# Designing a Minibinder Against Phosphoglycerate Mutase

The target is phosphoglycerate mutase from Actinomycetes, an enzyme of central sugar metabolism that moves a phosphate group between positions on glycerate. The binder is a 70-residue helical minibinder. Structures and outcomes here are both computed: the verdicts come from predicted interfaces, not from measured affinities.

Target sequence: MSTRLVLLRHGQTPLSVDRRYSGRDDVALTDVGHEQAALAAARLASWPISAIITSPLQRTRQTAEPLAAATGLPVTVDEGLIETDFGQWEGLTFAEAAERDPELHRSWIGDIEVAPPGGESFADAARRVAAARAAIVAAHPDETVVVVSHVTPIKSVLREAMKVGPELLYGLHLDLASVSLVEYFADGGSVGRLVNDTSHLRSYPLA

Starting binder sequence: MTLEEVLSIPRIQEIIKENPDASQVELLKYFLDYLKDGIGDDDYSDEERENAKKAANALSEWAWDNIVGD

Structure prediction before any mutation:
Amino acid sequence: MSTRLVLLRHGQTPLSVDRRYSGRDDVALTDVGHEQAALAAARLASWPISAIITSPLQRTRQTAEPLAAATGLPVTVDEGLIETDFGQWEGLTFAEAAERDPELHRSWIGDIEVAPPGGESFADAARRVAAARAAIVAAHPDETVVVVSHVTPIKSVLREAMKVGPELLYGLHLDLASVSLVEYFADGGSVGRLVNDTSHLRSYPLA
Amino acid sequence: MTLEEVLSIPRIQEIIKENPDASQVELLKYFLDYLKDGIGDDDYSDEERENAKKAANALSEWAWDNIVGD
């Protein structure tokens, strides 16, 4: 008896292209992002999926749309799956945030307890996501659920499931529209079965 | 400028050797500190400052791609 979470990172947005912090800004997918979503759906449609859950942001909902169409499943929203609030760094590049708040930005790198100004820390985001993950697993015994979310929430689910320290957030890369998979057992055990798989994305080798 | 080119800079290689137990994140901070100091150094030529800016930008893009994301 187990619950399987298929963790799908949303597709490309304009802020992805420009390498800008994109937490709570409700930006839409690019044309490339929509193609990535279609490719993910083509891969996942034959899997034994019983539910599709997204964050409230349109980039995750748009990423789920082709899969919902292919499976006939409704899409539900879980507020706890939203990306980290980057506060005053929203819309800035890494270099722009570092220039704006040099000491805070330096401290934030590598310390999950430090928050962007007016935002939330990765530790805060991880606690919020852990609660959402636990509720989803409890509601879906012996089912496979697609969860469409963002880079930090998905990393935090993977970190929790693999029982590794916060360093995983800085040592793991997740590509746009990548698929990861975690299995949760009735005894409370969990296992990562797939991490950052992009086999559905043609001509997208890592640069 | 590529990450490989940044990592070939002699002072960057020295920082790596001086910090054998440093994590990837710690090294990133040390590299950026060095490059920021060089950008502000009056003894640097215009070309040296521009190269330091290009290296810092390459590291910032790498850091976004691999640490931050969206």

## The site and the starting interface

On the target, the site centers on a helical stretch from Phe94 to Arg106. This offers a greasy, aromatic spot at Phe94, small alanines at 95 and 98, acids at Glu96 and Glu99, and a basic end at His105 and Arg106. Around it lie a loop with Arg19, Arg20 and Tyr21, the strand residue Arg9, and a loop ending in Leu172 and His173.

The binder meets this surface with helices 3 and 4 and its C-terminal tail. In the starting design, binder Leu32, Ser60 and Ala63 lie against target Phe94. Binder Asp33 and Asp65 form salt bridges with target Arg106 and Arg19, and binder Asp70, the last residue, forms one with target Arg9.

Each variant below is compared with the running best, meaning the best design up to that point.

## A56W + E61N + I67L

All three swaps sit on helix 4. Ala56 has no steady contact with the target, Glu61 lies against target Arg19, and Ile67 rests on target Tyr170.

The variant is a better predicted binder than the start, so it becomes the running best. Trp56 now grazes target Ala95 and Ala98, while Asn61 and Leu67 keep their predecessors' partners. The added aromatic surface at 56 may help, but the three swaps arrive together and none can be credited alone.

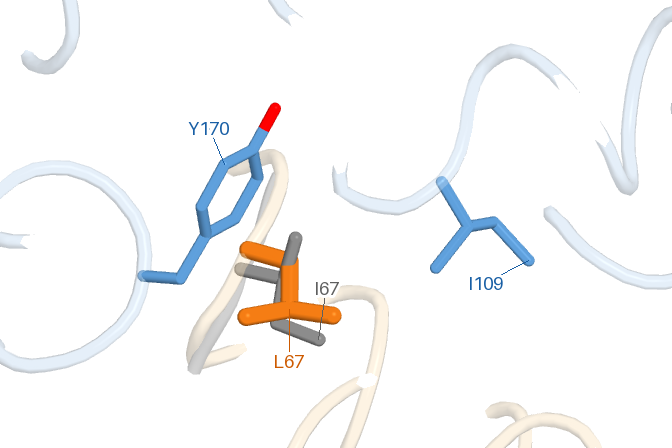
Binder swap I67L near target Ile109 and Tyr170, with the old side chain in gray, the new one in orange and target residues in blue. Here and below, any dashes link polar atoms that lie close in one sampled model; the text counts only contacts that most of the models share.

## W56Y + W64E + D70L

Trp56 is the newly placed aromatic. Trp64, also on helix 4, covers target Arg19, Arg20 and Phe94, and its side chain hydrogen-bonds to the backbone of Arg19. Asp70 pairs with target Arg9 and hydrogen-bonds to Thr13 and Ser16.

The combination is predicted to be strongly damaging, and the running best stands. The binder shifts, Leu70 touches only target Tyr21, and Glu64 reaches Arg19, Thr93 and Phe94. Losing the charge pair with Arg9 is a likely contributor, though the swaps cannot be separated.

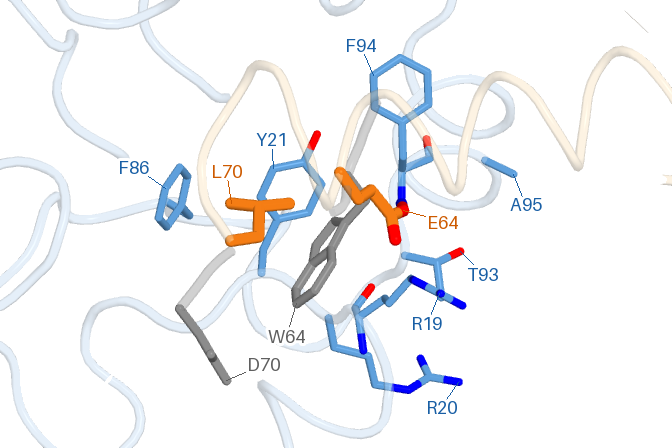
Binder swaps W64E and D70L, with target Arg19, Arg20, Tyr21, Phe86, Thr93, Phe94 and Ala95.

## D70R

This variant changes the tail alone, replacing the acid that faces target Arg9 with a base.

It underperforms the running best in silico and is set aside. Arg70 turns up against target His173 instead, and the contacts with Arg9, Thr13 and Ser16 are gone. A positive side chain cannot form a salt bridge with Arg9, which probably explains much of the loss.

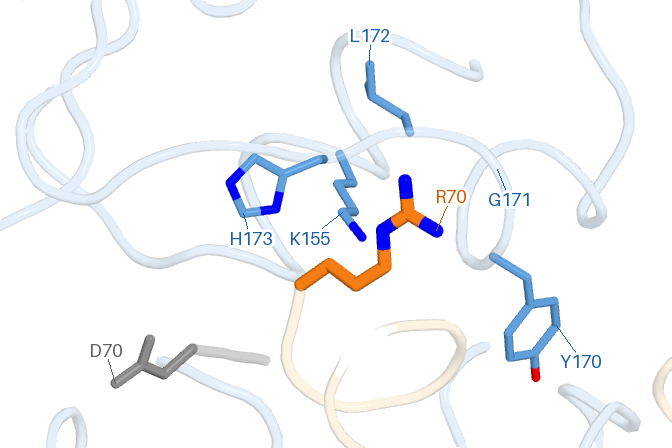
Binder swap D70R, with target Lys155, Tyr170, Gly171, Leu172 and His173.

## L67R + G69A + D70I

Leu67 rests on target Tyr170, Gly69 brushes Arg9 and Val151, and Asp70 again holds Arg9.

The modelled interface deteriorates, and the running best is unchanged. The pose moves, Arg67 brings a positive charge close to target Arg9, and Ile70 settles on Trp108. Like charges near Arg9, together with the missing acid, plausibly hurt, but the individual shares are unknown.

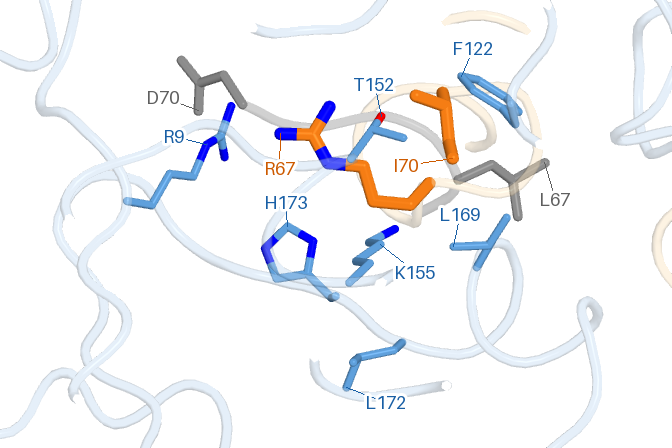
Binder swaps L67R and D70I, with target Arg9, Phe122, Thr152, Lys155, Leu169, Leu172 and His173.

## D70E

Here the tail keeps its negative charge but gains one methylene of length.

The swap is tolerated: the prediction is about level with the running best, which is retained. Glu70 still hydrogen-bonds to target Thr13 and Ser16 and adds Ser22, while its salt bridge is now with target Arg59 rather than Arg9. Keeping an acid in this basic, polar pocket seems to matter more than its exact length.

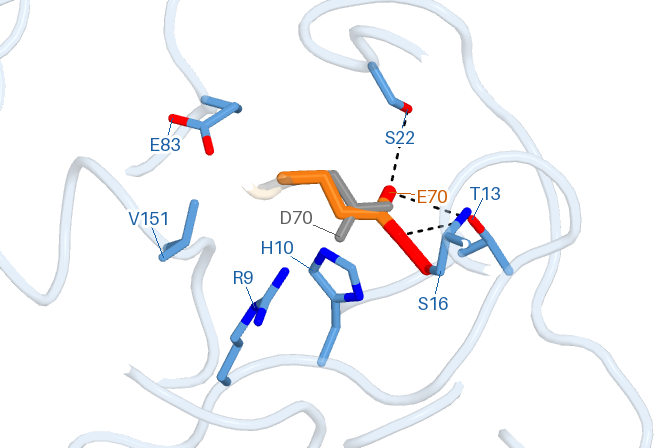
Binder swap D70E, with target Arg9, His10, Thr13, Ser16, Ser22, Glu83 and Val151.

## K29Y

Lys29, on helix 3, lies over target Arg106 and Ile109. Its side chain hydrogen-bonds to the backbone of both, but its positive charge sits close to that of Arg106.

The swap is expected to enhance affinity, and Tyr29 is carried forward. The tyrosine touches target Ala98, His105, Arg106 and Ile109, and hydrogen-bonds to His105 and to the backbone of Arg106. The pose shifts too: binder Leu28 now meets Phe94 and Lys36 pairs with Glu99, while Asp33 loses Arg106. Removing a like-charge clash while adding aromatic surface is a reasonable explanation.

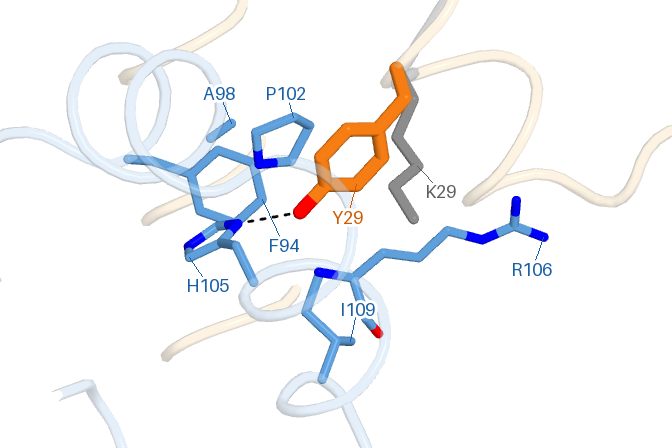
Binder swap K29Y, with target Phe94, Ala98, Pro102, His105, Arg106 and Ile109.

## S60M

Ser60, on helix 4, is small and polar. In the running best its side chain hydrogen-bonds to the backbone of target Phe94 and Ala95.

Methionine at this position is a far poorer predicted binder, so Ser60 stays. Met60 touches both residues but makes no hydrogen bond, and binder Leu28 and Tyr29 lose contacts as the pose moves. The likely cost is a bulkier side chain that cannot replace the serine's polar contacts.

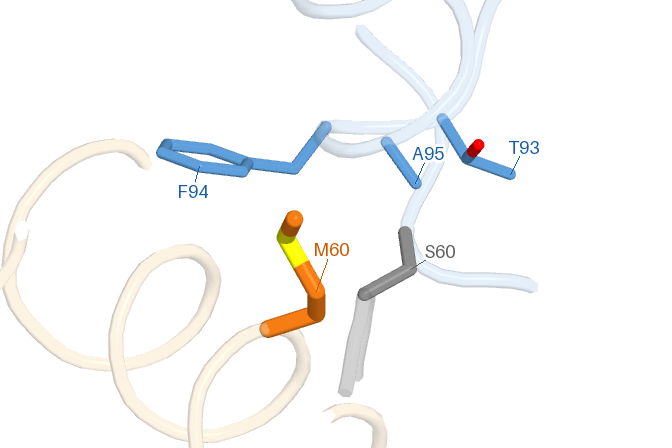
Binder swap S60M, with target Thr93, Phe94 and Ala95.

## L28F

Leu28, on helix 3, lies against target Phe94. The swap offers a larger, aromatic side chain to the same partner.

The prediction falls sharply, and leucine is kept. Phe28 still meets Phe94, but neighboring binder Leu32 no longer does. The extra bulk may disturb a shared contact, though so small a change in contacts does not fully explain so large a drop.

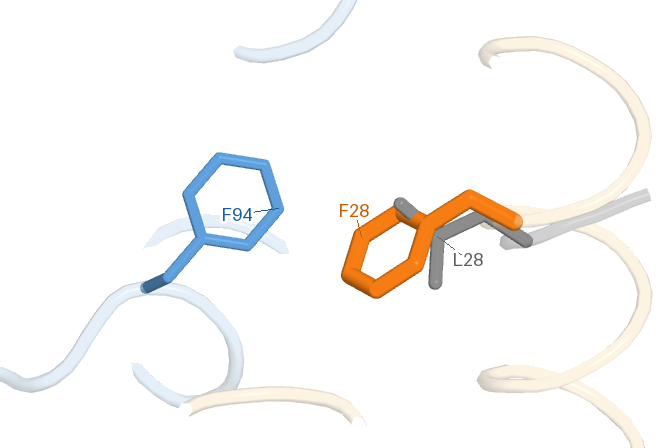
Binder swap L28F, with target Phe94.

## S60T

Threonine keeps serine's hydroxyl and adds one methyl group, a gentler test of position 60 than methionine.

Even so, the swap is predicted to be severely damaging, and the running best remains. Thr60 touches target Phe94 and Ala95, yet both backbone hydrogen bonds disappear. Binder Leu32, Lys36 and Trp56 also each lose a contact. With methionine failing as well, the simplest inference is that there is little room for bulk here.

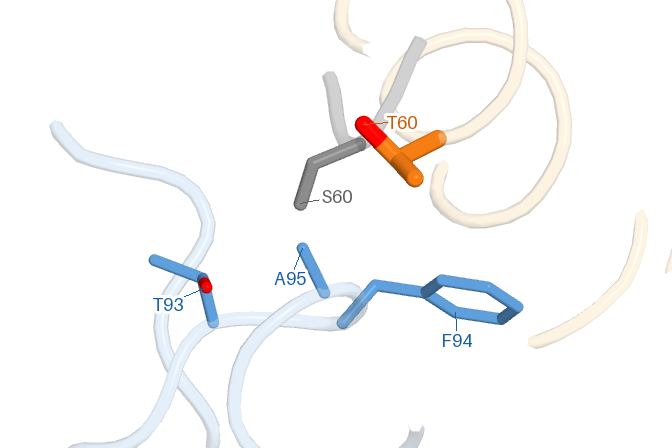
Binder swap S60T, with target Thr93, Phe94 and Ala95.

## L28D

Position 28 is tried again, this time with a short acid facing target Phe94.

The variant does far worse in silico, and Leu28 is retained. The model no longer settles on a dependable binding arrangement, so there are no new contacts to read. A charged group gains little from a greasy aromatic partner, which fits the result.

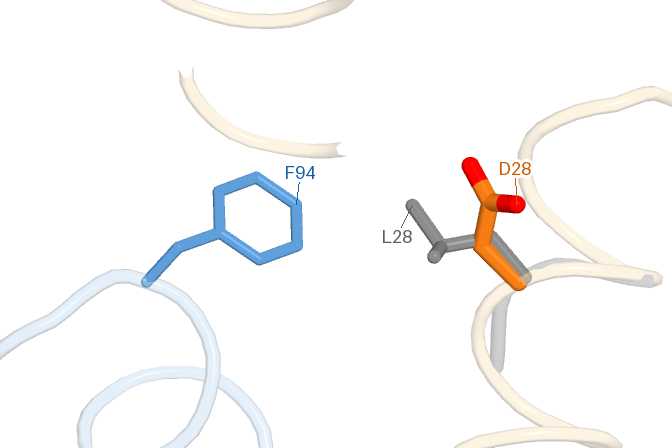
Binder swap L28D, with target Phe94.

## W56Y

Trp56 now lies against target Ala95 and Glu96. This variant tests tyrosine there on its own.

It is a poorer predicted binder, so tryptophan stays. Tyr56 keeps Ala95 but loses Glu96, and binder Ser60 loses its hydrogen bond to the backbone of Phe94. The smaller aromatic probably covers less of the helix.

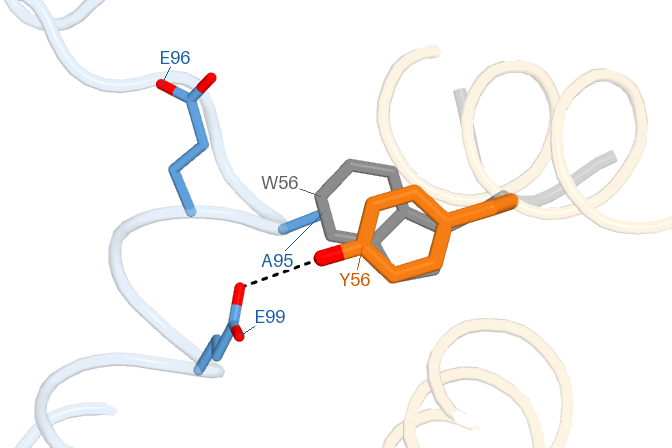
Binder swap W56Y, with target Ala95, Glu96 and Glu99.

## W56A

Cutting position 56 back to alanine, the starting residue, asks what the tryptophan contributes in the current design.

The swap is expected to reduce affinity, and Trp56 is kept. Ala56 only skims target Ala95. With the tyrosine result, this suggests that the large aromatic surface is useful here.

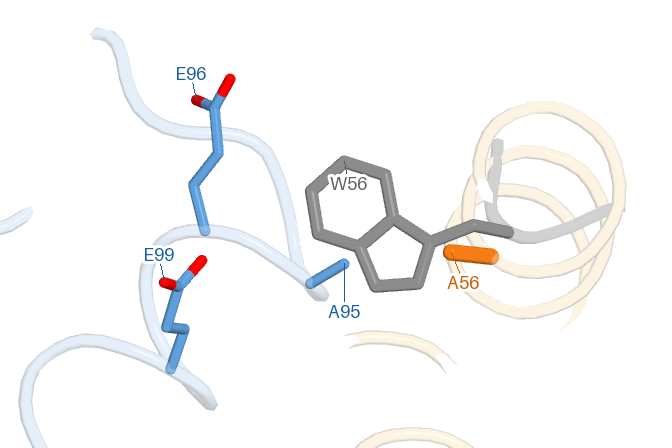
Binder swap W56A, with target Ala95, Glu96 and Glu99.

## K36H + A63F + W64Q

Lys36 forms a salt bridge with target Glu99, Ala63 sits against Phe94, and Trp64 covers Arg19, Arg20 and Tyr21.

The modelled interface collapses, leaving the running best in place. No reliable pose emerges, so the damage cannot be traced to one swap. Losing the broad Trp64 surface and crowding position 63 are both plausible causes.

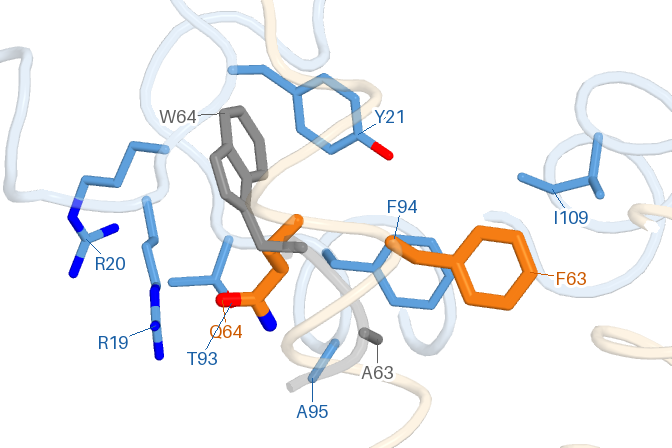
Binder swaps A63F and W64Q, with target Arg19, Arg20, Tyr21, Thr93, Phe94, Ala95 and Ile109.

## L32K + W64M + V68Y

Leu32 rests on target Phe94, Trp64 on the Arg19 to Tyr21 loop, and Val68 on Phe94 and Trp108.

This variant falls far behind the running best in silico and is dropped. Tyr68 gains Ile109, Phe122 and Tyr170, and Met64 keeps its loop partners, but Lys32 barely reaches Ala98. The pose shifts, and binder Lys36 loses Glu99. Replacing a greasy side chain with a charged one near Phe94 may contribute, and more contacts at 68 do not rescue the whole.

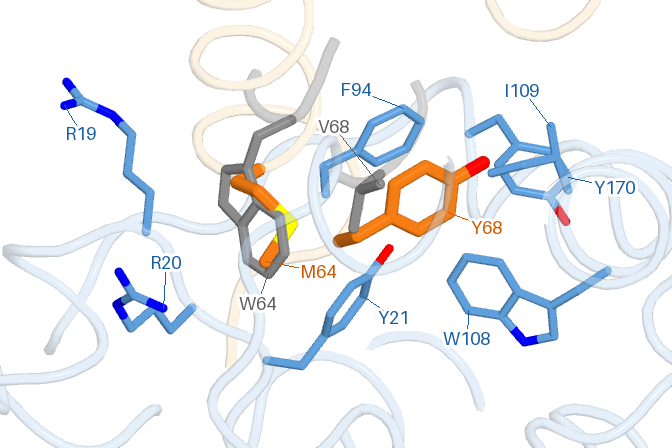
Binder swaps W64M and V68Y, with target Arg19, Arg20, Tyr21, Phe94, Trp108, Ile109 and Tyr170.

## E26N

Glu26, on helix 3, has no steady target contact in the running best. The swap removes its charge.

The prediction hardly moves, and the running best is kept. Asn26 just brushes target Arg106, in line with a position that contributes little in this pose.

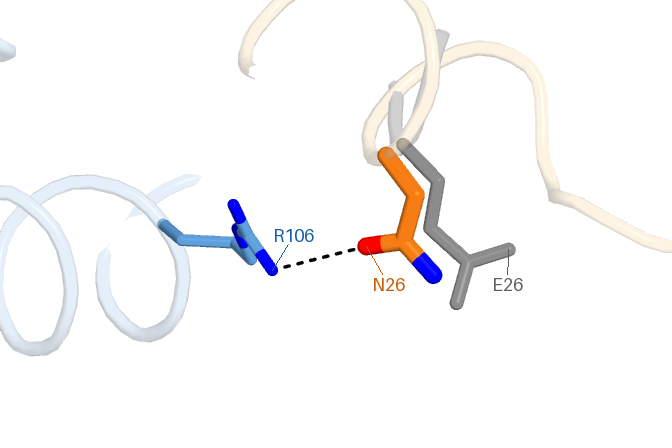
Binder swap E26N, with target Arg106.

## G69N

Gly69 precedes the tail's final acid and, having no side chain, makes no steady contact with the target.

The swap is predicted to be advantageous, and Asn69 enters the running best. Its side chain hydrogen-bonds to target His173 and to the backbone of Leu172, while its own backbone hydrogen-bonds to Lys155. A polar side chain now meets polar partners, probably outweighing the new proximity of binder Asp70 to target Glu83.

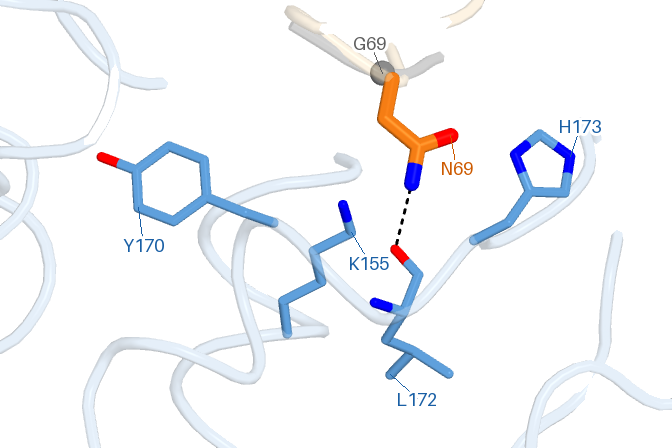
Binder swap G69N, with target Lys155, Tyr170, Leu172 and His173.

## E26I + L28P + L32M

In the current pose Glu26 forms a salt bridge with target Arg106, while Leu28 and Leu32 both lie against Phe94.

The combination is predicted to be highly damaging, and the running best survives. No trustworthy pose remains. Proline tends to disrupt helices, and isoleucine cannot pair with Arg106, but the swaps are not tested separately.

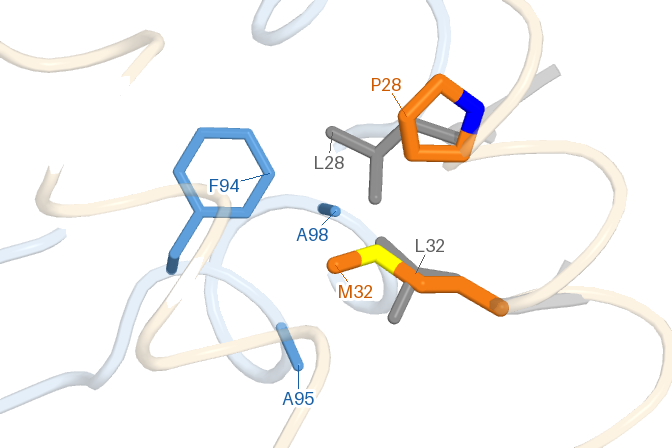
Binder swaps L28P and L32M, with target Phe94, Ala95 and Ala98.

## The best design

The overall best is the G69N variant, which carries A56W, E61N, I67L, K29Y and G69N. It is predicted to be a far better binder than the starting design.

Final binder sequence: MTLEEVLSIPRIQEIIKENPDASQVELLYYFLDYLKDGIGDDDYSDEERENAKKAWNALSNWAWDNLVND

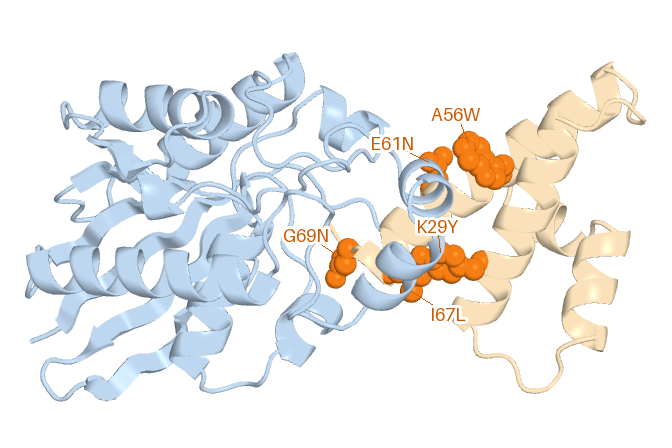
The whole final complex, with the target in pale blue, the binder in pale orange and the side chains that differ from the start as orange spheres.

## What this target wants from a binder

The predictions favor a greasy contact with target Phe94. Leucine at binder position 28 is the clearest case: phenylalanine and aspartate each fail badly there alone, and proline fails within a combination. Leu32 appears to share this role, but its swaps were tested only in company.

Beside that contact, position 60 favors serine, small and able to hydrogen-bond to the target's backbone; even one added methyl group is costly. Position 56 favors tryptophan over tyrosine or alanine. Position 29 favors tyrosine over lysine, next to target His105 and Arg106.

At the tail, position 70 favors an acid among target Arg9, Thr13 and Ser16. Glutamate does about as well as aspartate, whereas arginine does worse. Asparagine at 69 adds useful polar contacts near His173. Trp64 looks valuable over the Arg19 to Tyr21 loop, though every test of it was mixed with other swaps.

The predictions advise against placing charge against Phe94, adding bulk at position 60, or bringing positive charge toward Arg9. They also show that gaining contacts is not enough if the swap disturbs the rest of the interface.